Reading a nanobody interface on a response regulator

The surface this nanobody covers is mostly helical, a patch of nonpolar side chains mixed with polar and charged ones. It belongs to the target, a two-component system response regulator from Alphaproteobacteria, shown here as what may be a single domain. Every structure and every verdict on binding comes from prediction, not measurement.

Target sequence: MSLFRLLIVDDHPIVLAGLKLLLQGNDRFDVSGEANSARTARIEAERVQPDIIVTDLIMGDGDGIALIEDLRAILPAARIIVYSSRDETVWGPLVIYAGAHGYVAKSEPLETVAVALDRVVAGAIHLSEPVQQLLIGDLARRCDRRTDIGALSGRELQVLRLIGSGATLQSLAKELGLSVKTVGTYRERLKVKLGLDSVRMLERYAADHLAGRLDPS

Starting nanobody: EVQLVESGGGLVQPGGSLRLSCAASGRTDGILVMAWYRQAPGKGRELVAGITTGGVTAYADSVKGRFTISRDNAKNTLYLQMNSLRPEDTAVYYCVALVVYPGSGPGSSNRVDDYWGQGTLVTVSS

Predicted starting complex, target first:
Amino acid sequence: MSLFRLLIVDDHPIVLAGLKLLLQGNDRFDVSGEANSARTARIEAERVQPDIIVTDLIMGDGDGIALIEDLRAILPAARIIVYSSRDETVWGPLVIYAGAHGYVAKSEPLETVAVALDRVVAGAIHLSEPVQQLLIGDLARRCDRRTDIGALSGRELQVLRLIGSGATLQSLAKELGLSVKTVGTYRERLKVKLGLDSVRMLERYAADHLAGRLDPS
Amino acid sequence: EVQLVESGGGLVQPGGSLRLSCAASGRTDGILVMAWYRQAPGKGRELVAGITTGGVTAYADSVKGRFTISRDNAKNTLYLQMNSLRPEDTAVYYCVALVVYPGSGPGSSNRVDDYWGQGTLVTVSS
Repeated sequence: MSLFRLLIVDDHPIVLAGLKLLLQGNDRFDVSGEANSARTARIEAERVQPDIIVTDLIMGDGDGIALIEDLRAILPAARIIVYSSRDETVWGPLVIYAGAHGYVAKSEPLETVAVALDRVVAGAIHLSEPVQQLLIGDLARRCDRRTDIGALSGRELQVLRLIGSGATLQSLAKELGLSVKTVGTYRERLKVKLGLDSVRMLERYAADHLAGRLDPS
Repeated sequence: EVQLVESGGGLVQPGGSLRLSCAASGRTDGILVMAWYRQAPGKGRELVAGITTGGVTAYADSVKGRFTISRDNAKNTLYLQMNSLRPEDTAVYYCVALVVYPGSGPGSSNRVDDYWGQGTLVTVSS
């Protein structure tokens, strides 16, 4: 069998260069294409037909969650690893739910990407232990309470998790590419949908959710 | 779709042991978490134990130290070893999987759903 075909996606040239050096001479993976934007990533995915994609989450031209979903739709058999500087406890579950198969924090040694590649092509999911605990907590909340957190939109869940990580409205707005007013509206909606009386209660609920605690009220 | 079939339930004396099994079939490549839930007569469902595809486990306080969840990835089979059983462990035990479905095309969101087995009855009685 020939090498696994890899598409690498990042809007920082040094990251692309580092990934190419990491995999130089590798006997399992060939860097068959690269892209520096969400738009060109979609084009390159169709052209290259990669077996596996390593992608940045935040690029200047788009929503990384939407990119993951589109790549999965274009290439249902491809595996996707997110390589990102974002907080894994917020973004790890979200990318997995979007259809990714792994998350590697850019704060980790570059060699961790090679470990993740090996695991993911073998059919495993590559996630840190804290993120895996969050996935178990998510199943528990879905089964214990059908309508509260399960009724949140993907964007509402993103906002909830960022609130839980301690983000200000200003940093939330910047992170999501939204106005502060729009983020405030999401926060009020979350309070109503979750049955919470105050912003302080929402903040505690969100922190409990991130910590995997079973009683978020 | 994912299909889950439980086995291994039965009648056991207090202090005894049982091992439950759950065979997963169908579109299993999207499974993120598998878990055991139980429902005692007249009560709601409760999480007993969960395990991720990466082997990370979590347990309800009421079963810690007595129950062990494990998974054989090659067989797509989930296990629950139940030791030191008590009458309050009497319940229908369900195998549950959290699964990711692909979207229907570009611009559509993936779906995350929980799948349930039919359940297997465990009775702990003298």

Residues are numbered sequentially along each chain, not by an antibody scheme. All edits are in the binder, whose variable loops are CDR1, CDR2 and CDR3. Each variant is built from and compared with the reference, the best design so far, initially the starting nanobody.

Problem 1. Gly54, in CDR2, only grazes target Gln132. What does Gly54→His do?

Solution. Predicted affinity falls sharply. The histidine rests against target Gln132 and hydrogen-bonds to the backbone of target Ile125, while binder Gly107 loses its backbone hydrogen bond to target Asp70. These contacts hardly explain so large a fall; the loop may need the backbone freedom of glycine.

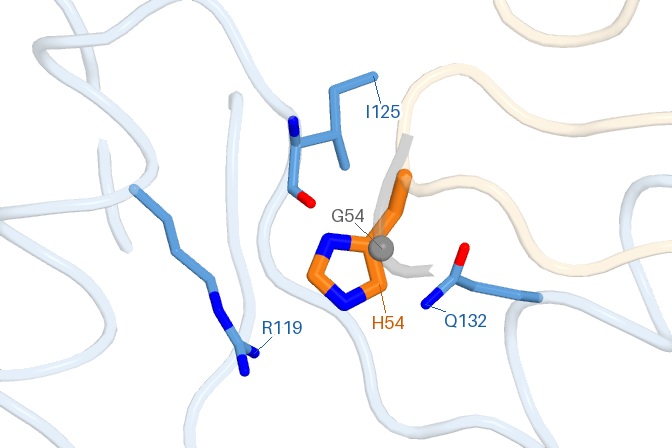
Gly54→His near target Ile125 and Gln132, with the old side chain gray, the new one orange and target residues blue. Dashes in these pictures mark polar contacts in a single prediction; the text goes by what most predictions agree on, which may be fewer bonds.

Problem 2. Val56, also in CDR2, lies against target Glu129, Gln132 and Gln133. How does Val56→Leu fare?

Solution. There is a large fall in predicted affinity, and the variant has no reliable modelled position on the target. Leucine is still nonpolar, but its extra length may not fit against this helix.

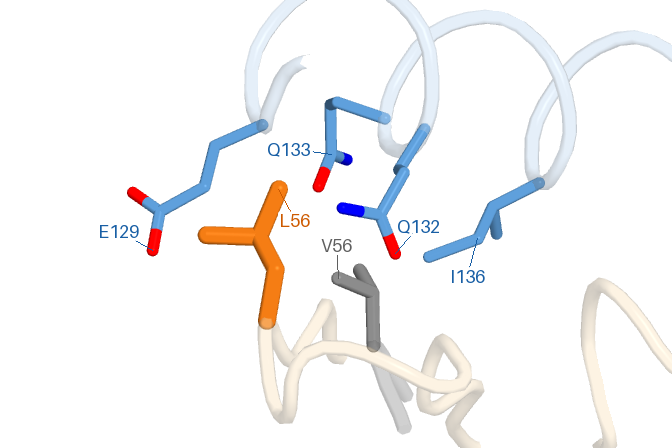
Val56→Leu beside target Glu129, Gln132 and Gln133.

Problem 3. In CDR3, Val100 contacts target Tyr97. What follows from Val100→Tyr?

Solution. Predicted affinity falls. The new ring meets target Arg72, Ala98 and Gly99 instead of Tyr97. Binder Asn110 stops packing against target Ala98, and binder Gly107 loses its bond to target Asp70. The larger residue probably gives up a snug nonpolar contact and disturbs the loop.

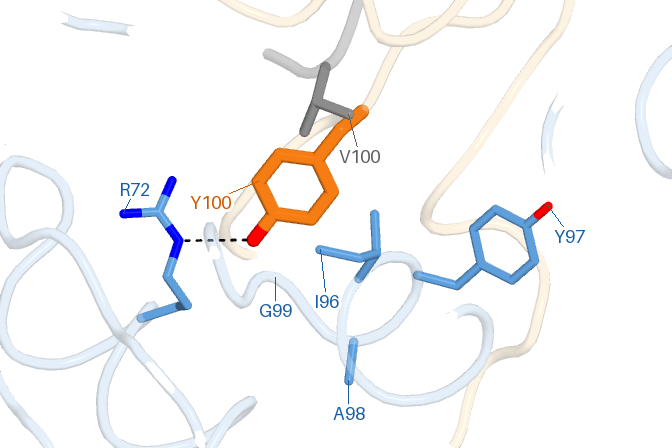
Val100→Tyr among target Arg72, Tyr97, Ala98 and Gly99.

Problem 4. Gly50, in CDR2, makes marginal contact with target Ile136. What is the effect of Gly50→Leu?

Solution. The edit sends predicted affinity far down and leaves the bound arrangement uncertain. The space above this glycine may be needed for the target's isoleucine.

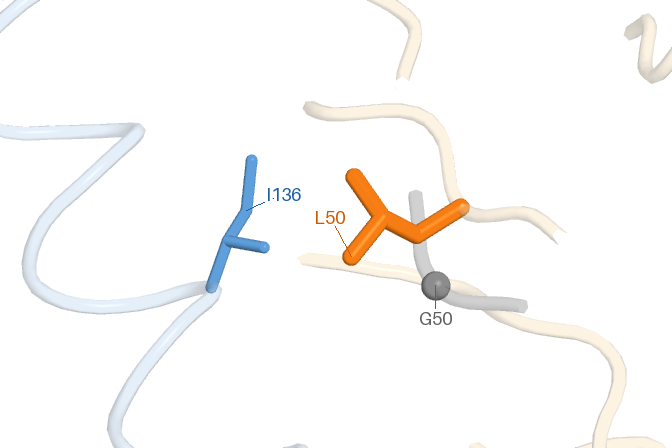
Gly50→Leu next to target Ile136.

Problem 5. Binder Gly50 just reaches target Ile136, and Leu98 in CDR3 leans on target Leu139 and Arg142. What happens with Gly50→Phe and Leu98→Val together?

Solution. Predicted affinity falls steeply, and no dependable complex emerges. Crowding at binder position 50 would fit the leucine result, but shortening binder Leu98 could also cost packing. This variant cannot separate the two.

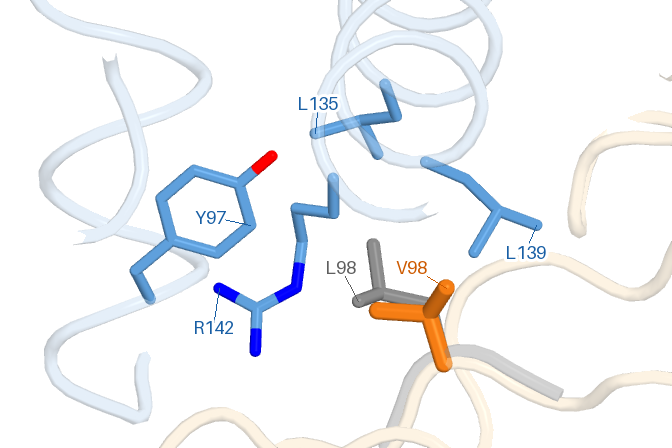
Leu98→Val, overlaid on the reference pose, near target Leu139 and Arg142.

Problem 6. Binder Val56 sits against target Glu129, Gln132 and Gln133. Where does Val56→Asn lead?

Solution. It leads to a sharp fall in predicted affinity, with no trustworthy placement of the binder. Polar neighbours need not call for a polar residue, since glutamate and glutamine have carbon stems to pack against. With leucine also faring badly, valine's compact, branched shape seems to matter.

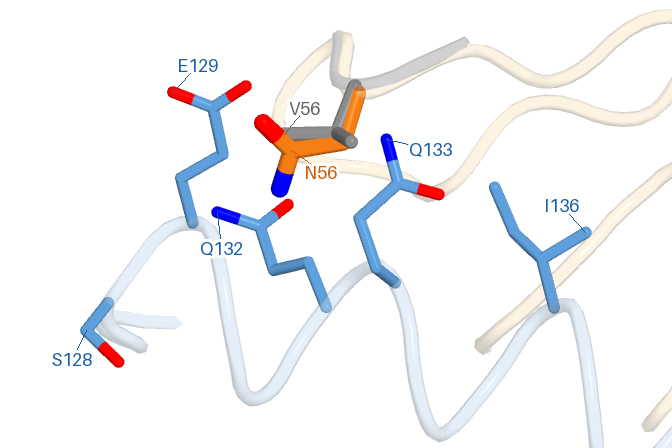
Val56→Asn, overlaid on the reference pose, beside target Glu129, Gln132 and Gln133.

Problem 7. In CDR3, Gly105 brushes target Ala73, while Asn110 packs against target Ala98 and hydrogen-bonds to its backbone. How do Gly105→Leu and Asn110→Arg fare together?

Solution. The pair lowers predicted affinity. The leucine finds no lasting partner, and the arginine sits near the similarly charged target Arg142. Binder Val96 gains contact with target Leu139, but binder Leu98 parts from target Arg142 and binder Gly107 from target Asp70. Charge repulsion is a plausible cause, though neither edit is tested alone.

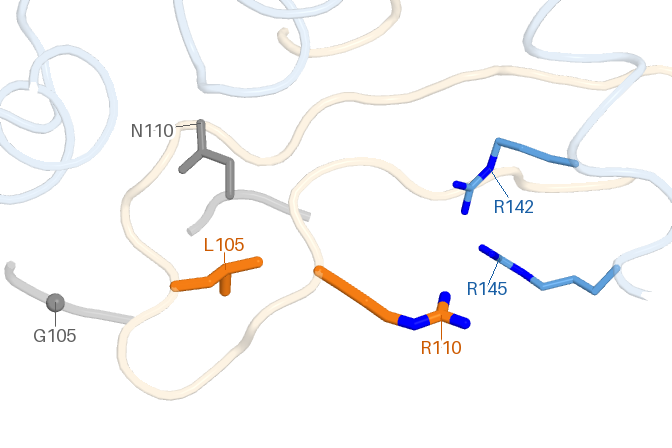
Asn110→Arg and Gly105→Leu, with the old binder overlaid on the new pose, and target Arg142 and Arg145.

Problem 8. Gly103, in CDR3, has no consistent contact with the target. What does Gly103→Pro do?

Solution. Predicted affinity rises, and this variant becomes the reference. The proline settles against target Ala73, and binder Pro102 now meets target Arg72. Replacing a flexible glycine may steady the loop in a useful shape. The bond from binder Gly107 to target Asp70 disappears here too, so its loss alone is unlikely to explain the earlier falls.

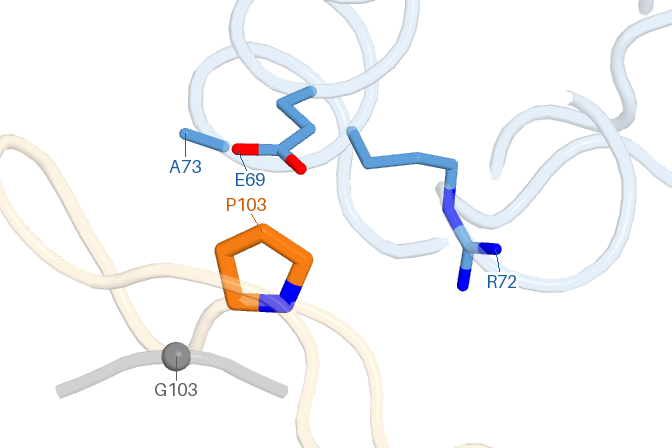
Gly103→Pro, with the old binder overlaid on the new pose, near target Glu69, Arg72 and Ala73.

Problem 9. Binder Asn110 now hydrogen-bonds to the backbone of target Tyr97 and Ala98 and packs against the latter, while binder Arg111 skims target Glu188. What comes of Asn110→Tyr with Arg111→Phe?

Solution. Predicted affinity falls despite new contacts. The tyrosine hydrogen-bonds to target Arg72 and lies against it, Ala98 and Gly99; the phenylalanine meets target Arg189 and Val192; and binder Asp113 forms a salt bridge with target Arg142. However, the asparagine's bonds are gone, binder Pro102 leaves target Arg72, and binder Tyr37 loses a hydrogen bond to the backbone of target Leu139. The losses may outweigh the gains, though neither edit can be singled out.

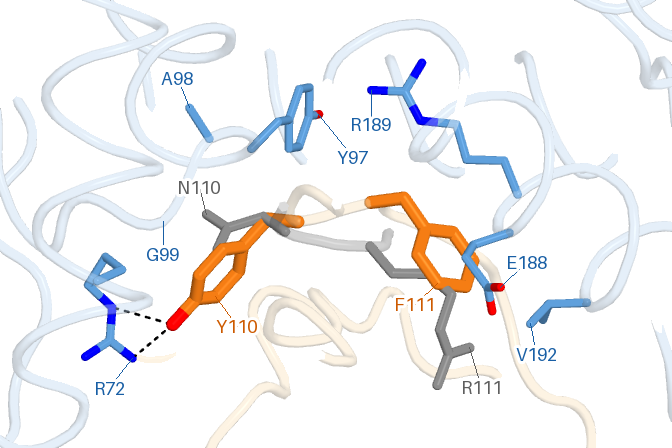
Asn110→Tyr and Arg111→Phe, with the old binder overlaid on the new pose, near target Arg72, Ala98, Arg189 and Val192.

Problem 10. Val33, in CDR1, nestles against target Leu135, Ile136 and Leu139. How does Val33→Tyr compare?

Solution. Predicted affinity drops far below that of the reference, and the modelled complex is unreliable. A large ring with a polar tip probably cannot fit this nonpolar patch.

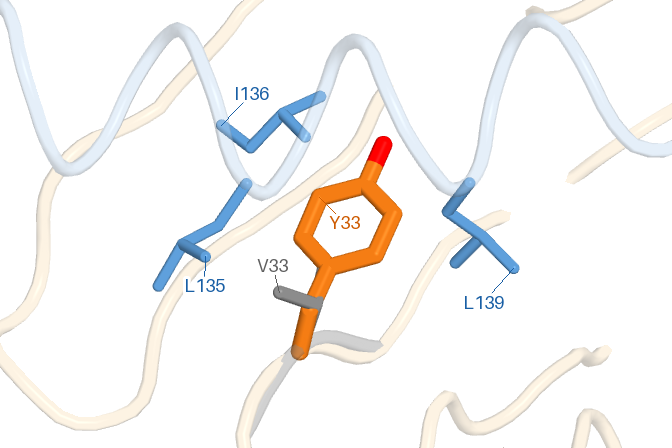
Val33→Tyr, overlaid on the reference pose, with target Leu135, Ile136 and Leu139.

Problem 11. Ala35, in CDR1, lightly touches target Leu139. Thr52, in CDR2, hydrogen-bonds to target Gln132 and packs against it and Ile136. What do Ala35→Leu and Thr52→Gln do together?

Solution. They bring a steep fall in predicted affinity, with no convincing bound structure. Both add bulk close to the target helix, so either or both may push it away.

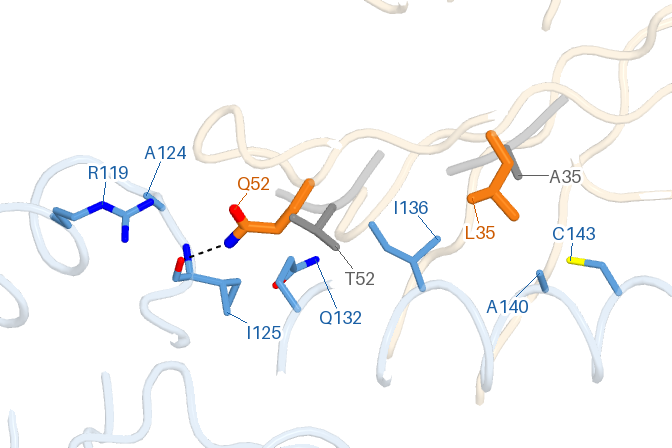
Thr52→Gln and Ala35→Leu, with target residues including Gln132, Ile136 and Ala140.

Problem 12. Binder Val33 faces target Leu135, Ile136 and Leu139. What about Val33→Phe?

Solution. Predicted affinity falls sharply, and the binder's placement is again uncertain. Phenylalanine lacks tyrosine's hydroxyl, which points to ring size as the shared difficulty.

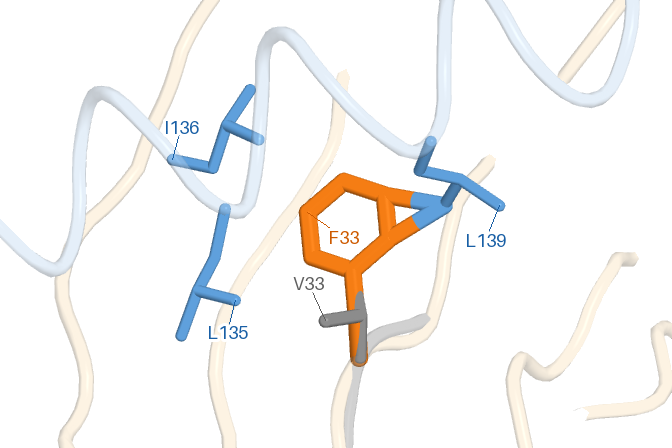
Val33→Phe facing target Leu135, Ile136 and Leu139.

Problem 13. Asp114, in CDR3, rests on target Arg142 and forms a salt bridge with it. What is the effect of Asp114→Thr?

Solution. A rise in predicted affinity makes this the reference. Threonine keeps the packing without the salt bridge, and binder Tyr37 trades its hydrogen bond to the backbone of target Leu139 for one to target Asp144. Salt bridges can contribute little once the cost of shedding water is paid, so packing may be what counts here.

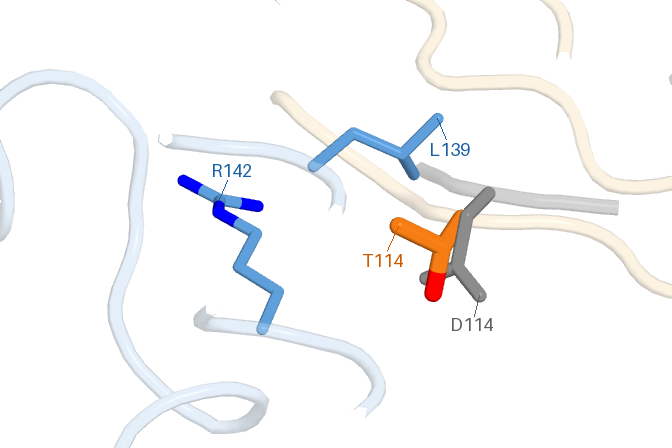
Asp114→Thr near target Leu139 and Arg142.

Problem 14. In the current reference, binder Pro103 lies against target Glu69. How does Pro103→Glu fare?

Solution. Predicted affinity holds about level, so the reference keeps proline. The glutamate has no stable contact, and binder Pro102 leaves target Arg72. Meanwhile, binder Ala35 meets target Leu139, binder Thr114 meets target Cys143, and binder Asn110 bonds to the backbone of target Ala98. These shifts may cancel, or the earlier gain may owe more to removing glycine than to proline itself.

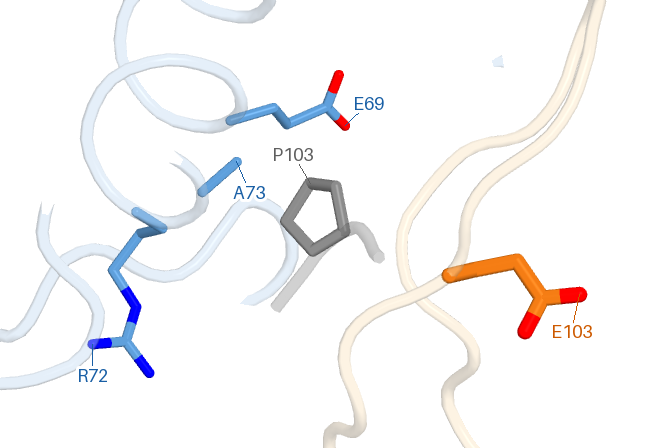
Pro103→Glu near target Glu69, Arg72 and Ala73.

Problem 15. Binder Pro106 grazes target Ala73, while binder Asn110 hydrogen-bonds to the backbone of target Tyr97 and touches target Ala98. What follows from Pro106→Arg with Asn110→Ser?

Solution. Predicted affinity rises, and both edits enter the reference. The arginine still only grazes target Ala73. The serine keeps the asparagine's contacts and adds hydrogen bonds to target Glu69 through its side chain and backbone. A small polar residue may fit more closely here, although the pairing leaves the credit unassigned.

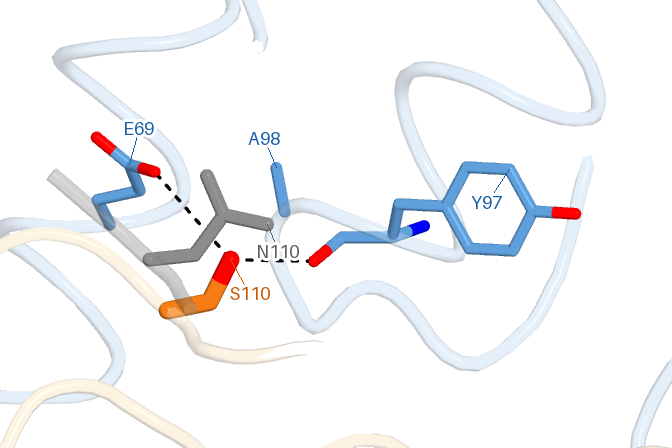
Asn110→Ser among target Glu69, Tyr97 and Ala98.

This last variant is the best of the series. It carries Gly103→Pro, Pro106→Arg, Asn110→Ser and Asp114→Thr, its modelled interface is confident, and its predicted affinity is far above that of the start.

Final nanobody: EVQLVESGGGLVQPGGSLRLSCAASGRTDGILVMAWYRQAPGKGRELVAGITTGGVTAYADSVKGRFTISRDNAKNTLYLQMNSLRPEDTAVYYCVALVVYPPSGRGSSSRVDTYWGQGTLVTVSS

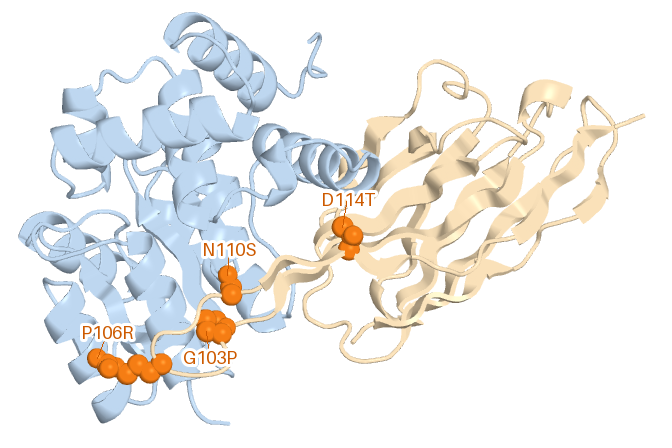
The final complex, with the target pale blue, the binder pale orange and side chains that differ from the start as orange spheres.

The predictions favor compact binder residues against the target's helical stretch from Glu129 to Asp144: Val33 on the nonpolar patch, Thr52 and Val56 by the glutamines, and glycine at positions 50 and 54. Binder Leu98 covers target Leu139, and the framework's Tyr37 and Trp116, never edited, cover target Cys143. Binder Leu32, Val100 and Val112 supply nonpolar packing around target Tyr97.

In CDR3, the predictions favor proline over glycine at 103, with glutamate about as good, and neutral threonine over aspartate at 114. Paired edits suggest a small hydrogen-bonding residue at 110 rather than arginine or tyrosine, and caution about enlarging 35 and 52. Above all, the predictions argue against added bulk at binder positions 33, 50, 54, 56 and 100, even where it brings new contacts.